# A minibinder for a Paraburkholderia tail assembly chaperone

Target sequence: MPYVLAKNPTFTTLVRVVEPGTADDGSLETHEFTAEFKRLKRDEAEALMKSGQLAYVVLADVLVGWSGLKGEDGAVLPFTTQYRDALLQIPHAIVALWDAFLLNTSGAARKN

Starting binder sequence: STKEVLSELLVKLKEIVQEMRMQGESDEATEEELRKAVEEFHKKYGADKKKLQRVLENFEDYAFN

This is the structural model for those sequences.
Amino acid sequence: MPYVLAKNPTFTTLVRVVEPGTADDGSLETHEFTAEFKRLKRDEAEALMKSGQLAYVVLADVLVGWSGLKGEDGAVLPFTTQYRDALLQIPHAIVALWDAFLLNTSGAARKN
Amino acid sequence: STKEVLSELLVKLKEIVQEMRMQGESDEATEEELRKAVEEFHKKYGADKKKLQRVLENFEDYAFN
């Protein structure tokens, strides 16, 4: 399949949020959902990385959707700016989202 | 509280892995930094070392698989 120059403006990826288990015994719990992020061109990604902005500030701009994210009652949470901002108050969620975004944005992996 | 200390440790461990990978450091160097973080948290908070170590072991299974 040939490479297409004009790719989709967004991409989706699995996000795994790891948190301490509720037993407070060192166990961990993993929660998964799919996030949709803006697809940045190389120069945009470079400018962003040089800007010095905090991860949650960047994520507020590039996180544009999700699926499979559930609230306390098990109800699916729709993507809204209010729910986005609430998610970005949770440190474990910020770290998970940032890791997923960078992994899919940073380009080729080094072999060494 | 125990919950808060374990949560803070987990955030710190994730930050260490992210930073070390961005710098191209080996997994072995990364694991050493993770162990140092556990010791620092034990000293700072006096938290149960077995629980801190369990967080580390579970996190390493997650991060390196």
């Amino acid at each position: 399949m040939p490479y297409v120059l004009a790719k989709n403006p967004t991409f989706t990826t699995l996000v795994r949020v790891v948190e301490p288990g509720t037993a407070d015994d060192g166990s961990l719990e993993t929660h998964e959902f799919t996030a949709e992020f803006k697809r940045l061109k190389r120069d945009e990604a470079e400018a962003l990385m040089k800007s010095g902005q905090l991860a949650y500030v960047v994520l507020a701009d590039v996180l544009v959707g999700w699926s499979g994210l559930k609230g306390e009652d098990g109800a699916v949470l729709p993507f809204t700016t209010q729910y986005r901002d609430a998610l970005l108050q949770i440190p474990h969620a910020i770290v998970a989202l940032w890791d997923a975004f960078l992994l899919n944005t940073s380009g080729a992996a080094r072999k060494n | 509280s125990t919950k808060e200390v374990l949560s803070e440790l987990l955030v710190k461990l994730k930050e260490i892995v992210q930073e070390m990978r961005m710098q191209g450091e080996s997994d072995e160097a990364t694991e050493e930094e993770l162990r140092k973080a556990v010791e620092e948290f034990h000293k700072k908070y006096g938290a149960d070392k077995k629980k801190l170590q369990r967080v580390l072991e579970n996190f390493e299974d997650y991060a390196f698989n």

Every structure and binding effect described here is a computational prediction, not a measurement.

## V11→E

For binding to the target, V11→E is predicted to be harmful. V11, on the binder's first helix, rests against target H92, whereas the mutant cannot be placed reliably on the target. A charged carboxylate may be costly to bury where valine sat. The starting sequence remains the best design so far.

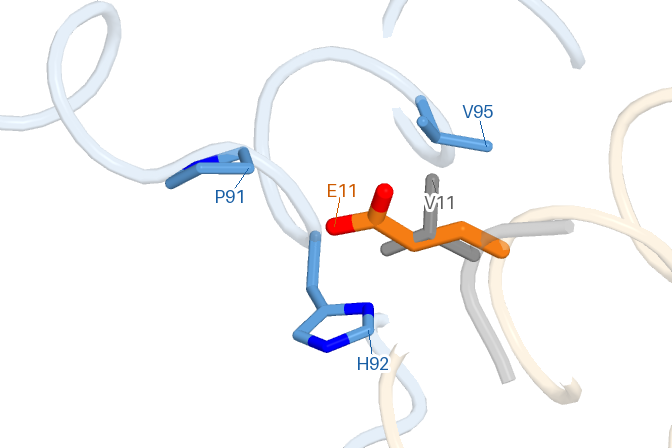
V11→E beside target P91, H92 and V95, with the old side chain gray, the new one orange and target residues blue. Here and below, any dashes link polar atoms that lie close in one sampled model; the text counts only contacts that most of the models share.

## E57→D

The modelled interaction with the target is essentially unaffected by E57→D. Neither acid makes a lasting target contact from this spot on the third helix, which probably explains why length matters little. E57 stays.

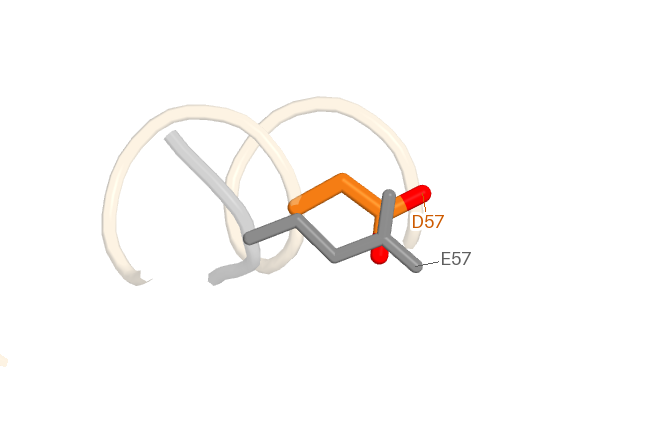
E57→D, with no target residue near enough to show.

## L6→K and S7→Q

Given L6→K and S7→Q, the mutant is expected to fall far short of the best design so far. On the first helix, L6 touches target D24, while S7 meets target P20 and hydrogen-bonds to H92. The mutant has no dependable binding geometry. Glutamine may crowd the serine's site, but the two effects cannot be separated. Both mutations are dropped.

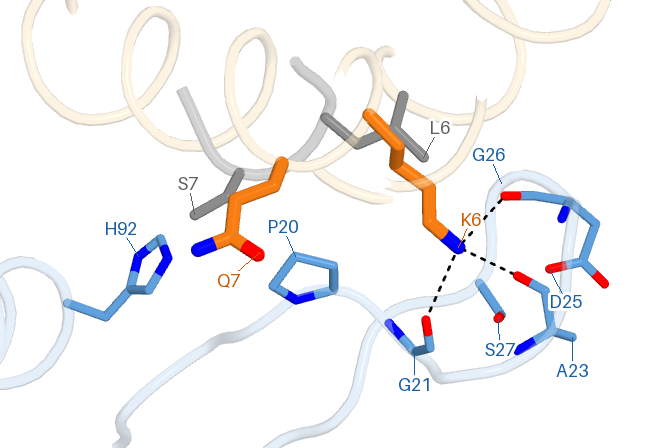
L6→K and S7→Q near target P20, D25, G26 and H92.

## V11→L and K14→T

Together, V11→L and K14→T improve predicted binding. Where valine reaches only target H92, leucine covers P91, H92 and V95. One helical turn along, threonine keeps lysine's contact with target V95 but gives up its packing against V18 and its hydrogen bonds to H92 and the V18 backbone. Broader nonpolar contact may outweigh those losses, although neither mutation can be credited alone. Both are carried forward.

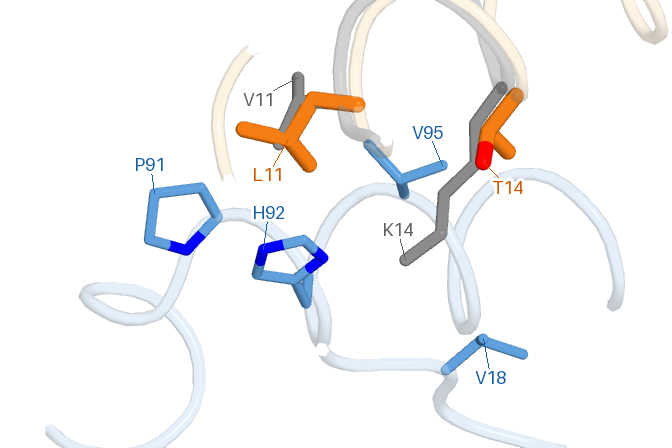
V11→L and K14→T with target V18, P91, H92 and V95.

## L6→N

L6→N is computed to be harmful to binding. In the best design so far, L6 lies against target P20 and D24; with asparagine, the binder's placement becomes uncertain. A small polar amide may cover this surface less well than leucine, which is retained.

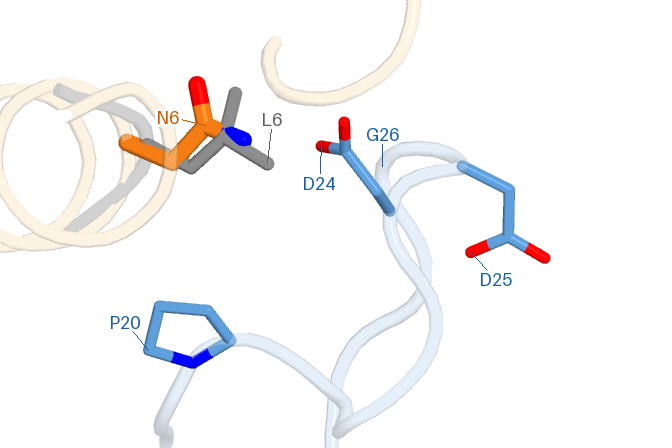
L6→N near target P20, D24, D25 and G26.

## N58→D

The predicted interaction suffers with N58→D. On the third helix, N58 touches target L28 and hydrogen-bonds to the G26 backbone. Aspartate keeps the packing but loses the bond, plausibly because it lacks the amide's hydrogen donor. Elsewhere, binder R54 trades its bond to the target D25 backbone for a salt bridge with D25 and contact with S27, and binder Q18 bonds to the target V95 backbone. N58 stays.

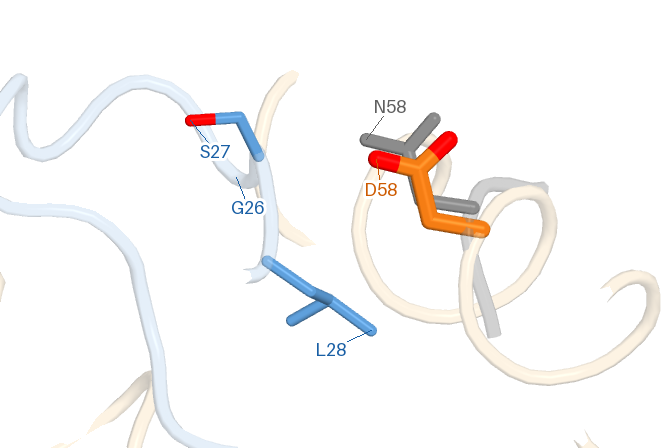
N58→D beside target G26, S27 and L28.

## Y62→I

Given Y62→I, the mutant is expected to surpass the best design so far in binding. Tyrosine, late in the third helix, leans on target R16 and V18, while isoleucine touches only V18. A compact aliphatic group may suit that strand's valine better, though the contacts alone do not explain the gain. I62 is carried forward.

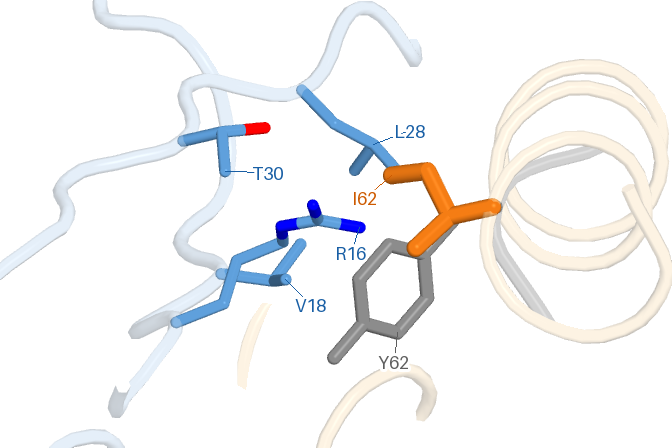
Y62→I with target R16, V18, L28 and T30.

## R54→N

R54→N has little effect on predicted binding. This third-helix position loses its salt bridge and packing with target D25, yet still hydrogen-bonds to the D25 backbone and touches G26. The charge pair therefore seems dispensable while those contacts survive. R54 is retained.

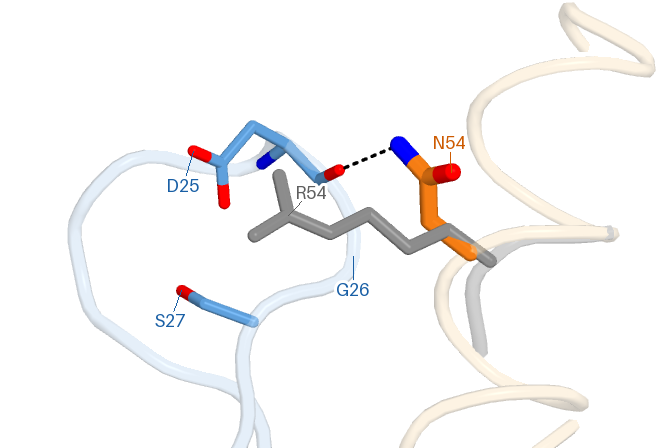
R54→N beside target D25, G26 and S27.

## S7→T

For binding, S7→T is predicted to be very harmful. Serine hydrogen-bonds to target H92, whereas threonine merely presses against it. Both carry a hydroxyl, so the added methyl group probably prevents the geometry that the bond requires. The mutation is discarded.

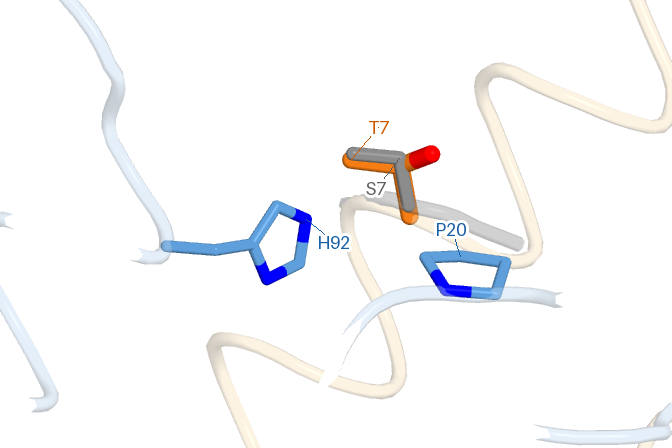
S7→T with target P20 and H92.

## L6→F and I62→V

The modelled interaction suffers when L6→F and I62→V are combined. Phenylalanine adds target P20 and G26 to leucine's D24 contact. Valine leaves target V18 for R16, touching it and bonding to it through the binder backbone. Binder S7 also gains target P20, while binder K3 loses target D24. Either ring bulk or the lost V18 contact could be responsible, and neither mutation is kept.

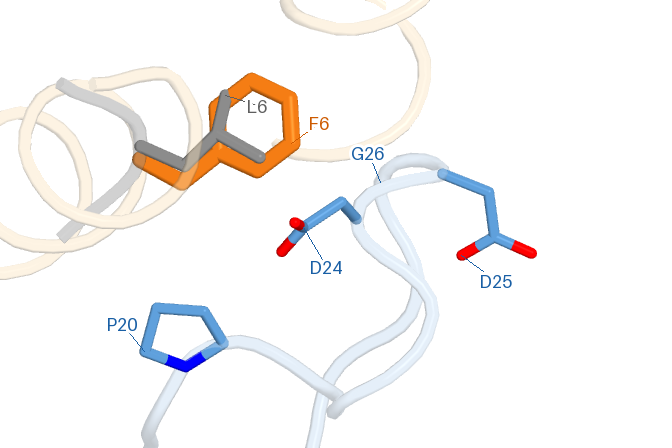
L6→F near target P20, D24, D25 and G26.

## L11→Y

With L11→Y, binding is expected to fall well below that of the best design so far. Tyrosine keeps leucine's contacts with target P91, H92 and V95 and even adds a hydrogen bond to the H92 backbone, so the contacts do not explain the drop. The large ring may fit this helical patch only with strain. L11 stays.

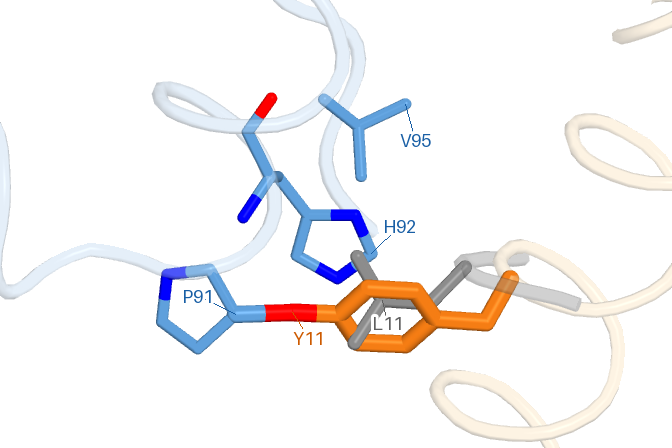
L11→Y against target P91, H92 and V95.

## L6→H

L6→H leaves predicted binding about the same. The side chain's contact shifts from target D24 to P20. Binder S7 also reaches P20, and binder T2 replaces K3 against target D24. These exchanges appear to balance, and leucine is retained.

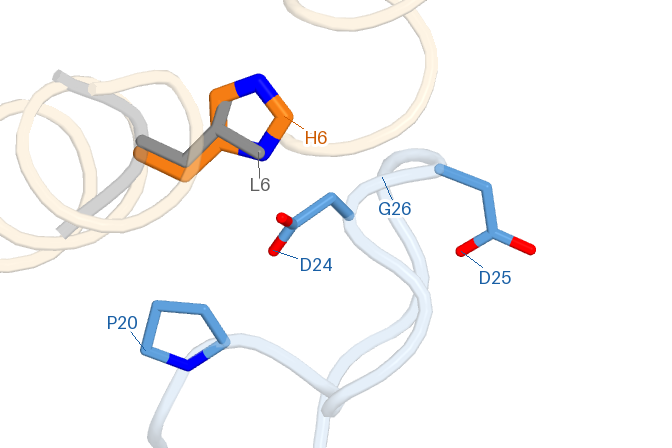
L6→H near target P20, D24, D25 and G26.

## Q18→M

For binding, Q18→M is computed to be largely inconsequential. Glutamine, on the first helix, touches target D99; methionine does so too and extends to L103. The extra nonpolar contact may be offset by placing a hydrophobic group beside an acid. The mutation is not adopted.

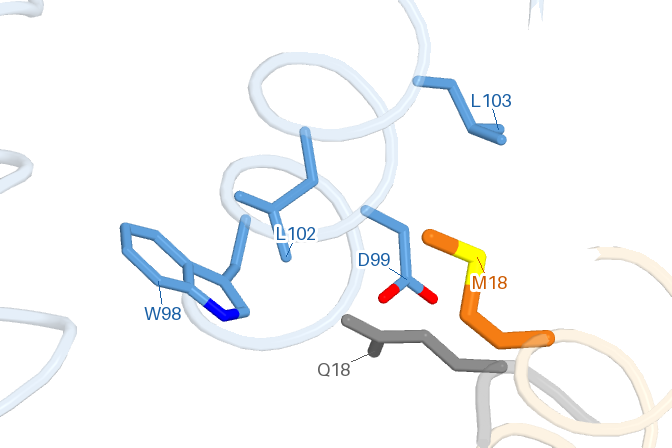
Q18→M with target W98, D99, L102 and L103.

## N58→Y

The predicted interaction suffers greatly with N58→Y. Asparagine bonds to the target G26 backbone and rests on L28, but no trustworthy bound arrangement emerges for tyrosine. Its ring is probably too large to sit against the loop and reproduce the amide's bond. N58 is kept.

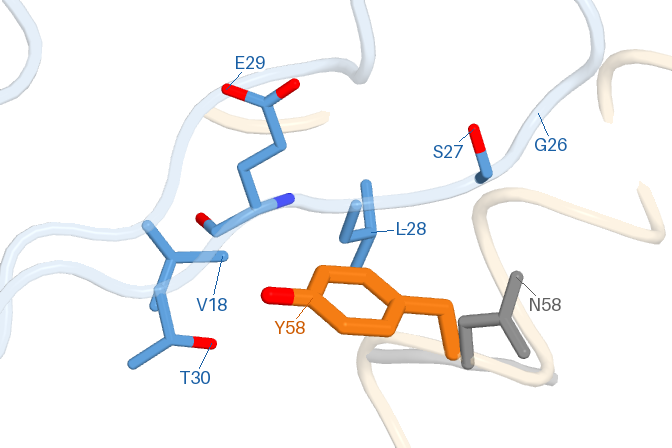
N58→Y, laid onto the earlier design's pose, near target V18, G26, S27 and L28.

## K3→H and R54→D

Given K3→H and R54→D, the mutant is expected to bind less well than the best design so far. Early in the first helix, histidine keeps lysine's contact with target D24, adds a hydrogen bond to it and reaches P20. Binder T2, L6 and S7 also gain contacts. Aspartate at 54, however, touches only target G26, losing every interaction with D25. Repulsion from that acidic loop is a plausible cause, although R54→D is not tested alone. Both mutations are dropped.

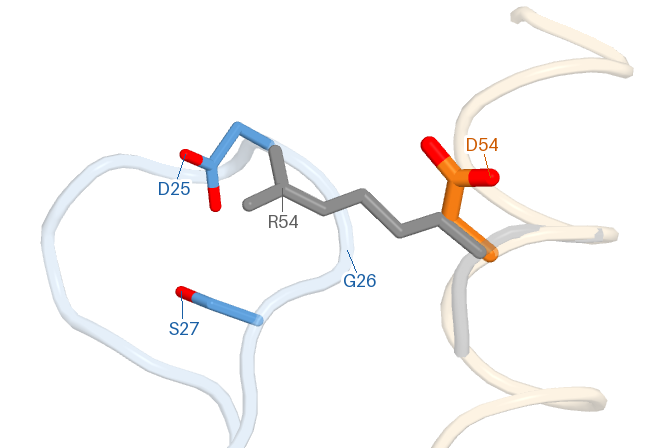
R54→D beside target D25, G26 and S27.

## L10→A

L10→A greatly weakens predicted binding. From the first helix, leucine nestles among target V18, E19, P20, L28 and H92, while alanine only grazes the last three. Binder S7 also exchanges its side-chain bond to target H92 for one through its backbone. New contacts from binder M22 to target L102 and binder I62 to target R16 apparently cannot compensate for a hollow in the middle of the interface. L10 stays.

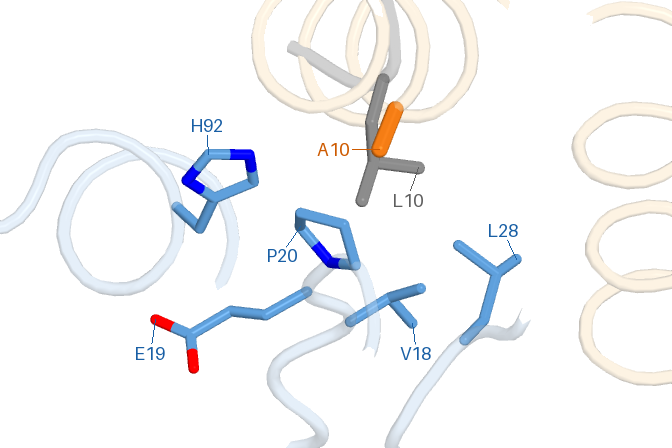
L10→A among target V18, E19, P20, L28 and H92.

## Q18→R

For binding to the target, Q18→R is predicted to be beneficial. Glutamine only touches target D99, whereas arginine also forms a salt bridge with it and lies against W98. Since methionine's extra reach brings no clear gain, the complementary charge is a likely contributor, perhaps helped by the tryptophan contact. R18 is carried forward.

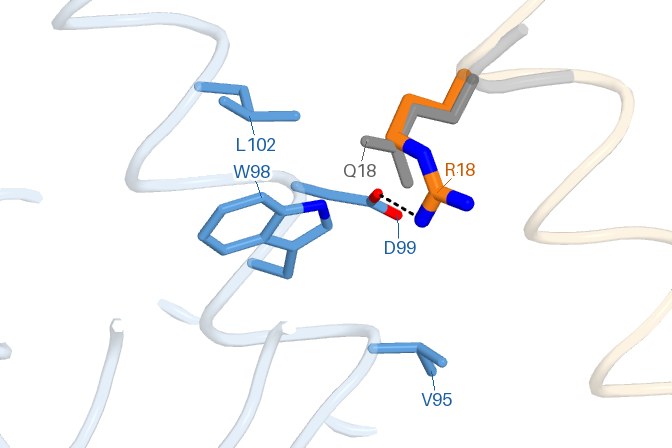
Q18→R with target V95, W98, D99 and L102.

## The resulting design

The best design overall carries V11→L, K14→T, Q18→R and Y62→I. It is predicted to bind far better than the starting design, and its interface is modelled with confidence.

Final binder sequence: STKEVLSELLLKLTEIVREMRMQGESDEATEEELRKAVEEFHKKYGADKKKLQRVLENFEDIAFN

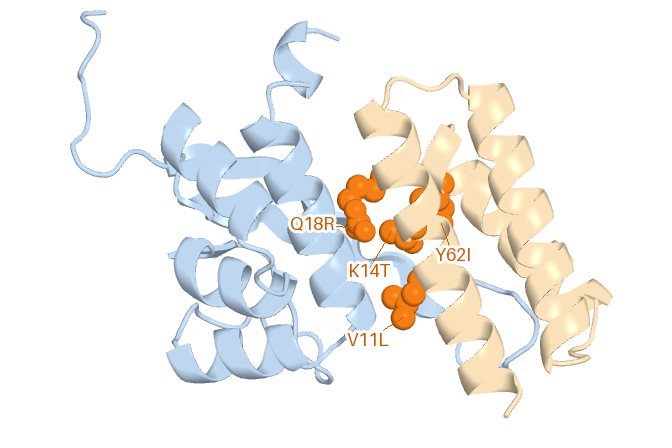
The final complex, with the target pale blue, the binder pale orange and the mutated side chains as orange spheres.

## What this target wants from a binder

On the binder's first helix, the predictions favor leucine at 10, between target V18, P20, L28 and H92, and leucine at 11, over target P91, H92 and V95, with T14 alongside. Polar contacts flank this core: a small serine at 7 bonds to target H92, and arginine at 18 pairs with target D99. Position 6 accepts leucine or histidine.

On the third helix, they favor hydrogen-bond donors at 51, 54 and 58 facing the backbone of the target's D24–G26 loop. Arginine or asparagine serves at 54, and asparagine suits 58. Isoleucine is preferred at 62, against target V18.

The predictions disfavor acids at 11 and 58, and possibly 54, as well as tyrosine at 11 or 58, asparagine at 6, threonine at 7 and alanine at 10. Across these sites, matching size and chemistry appears to count for more than simply adding contacts.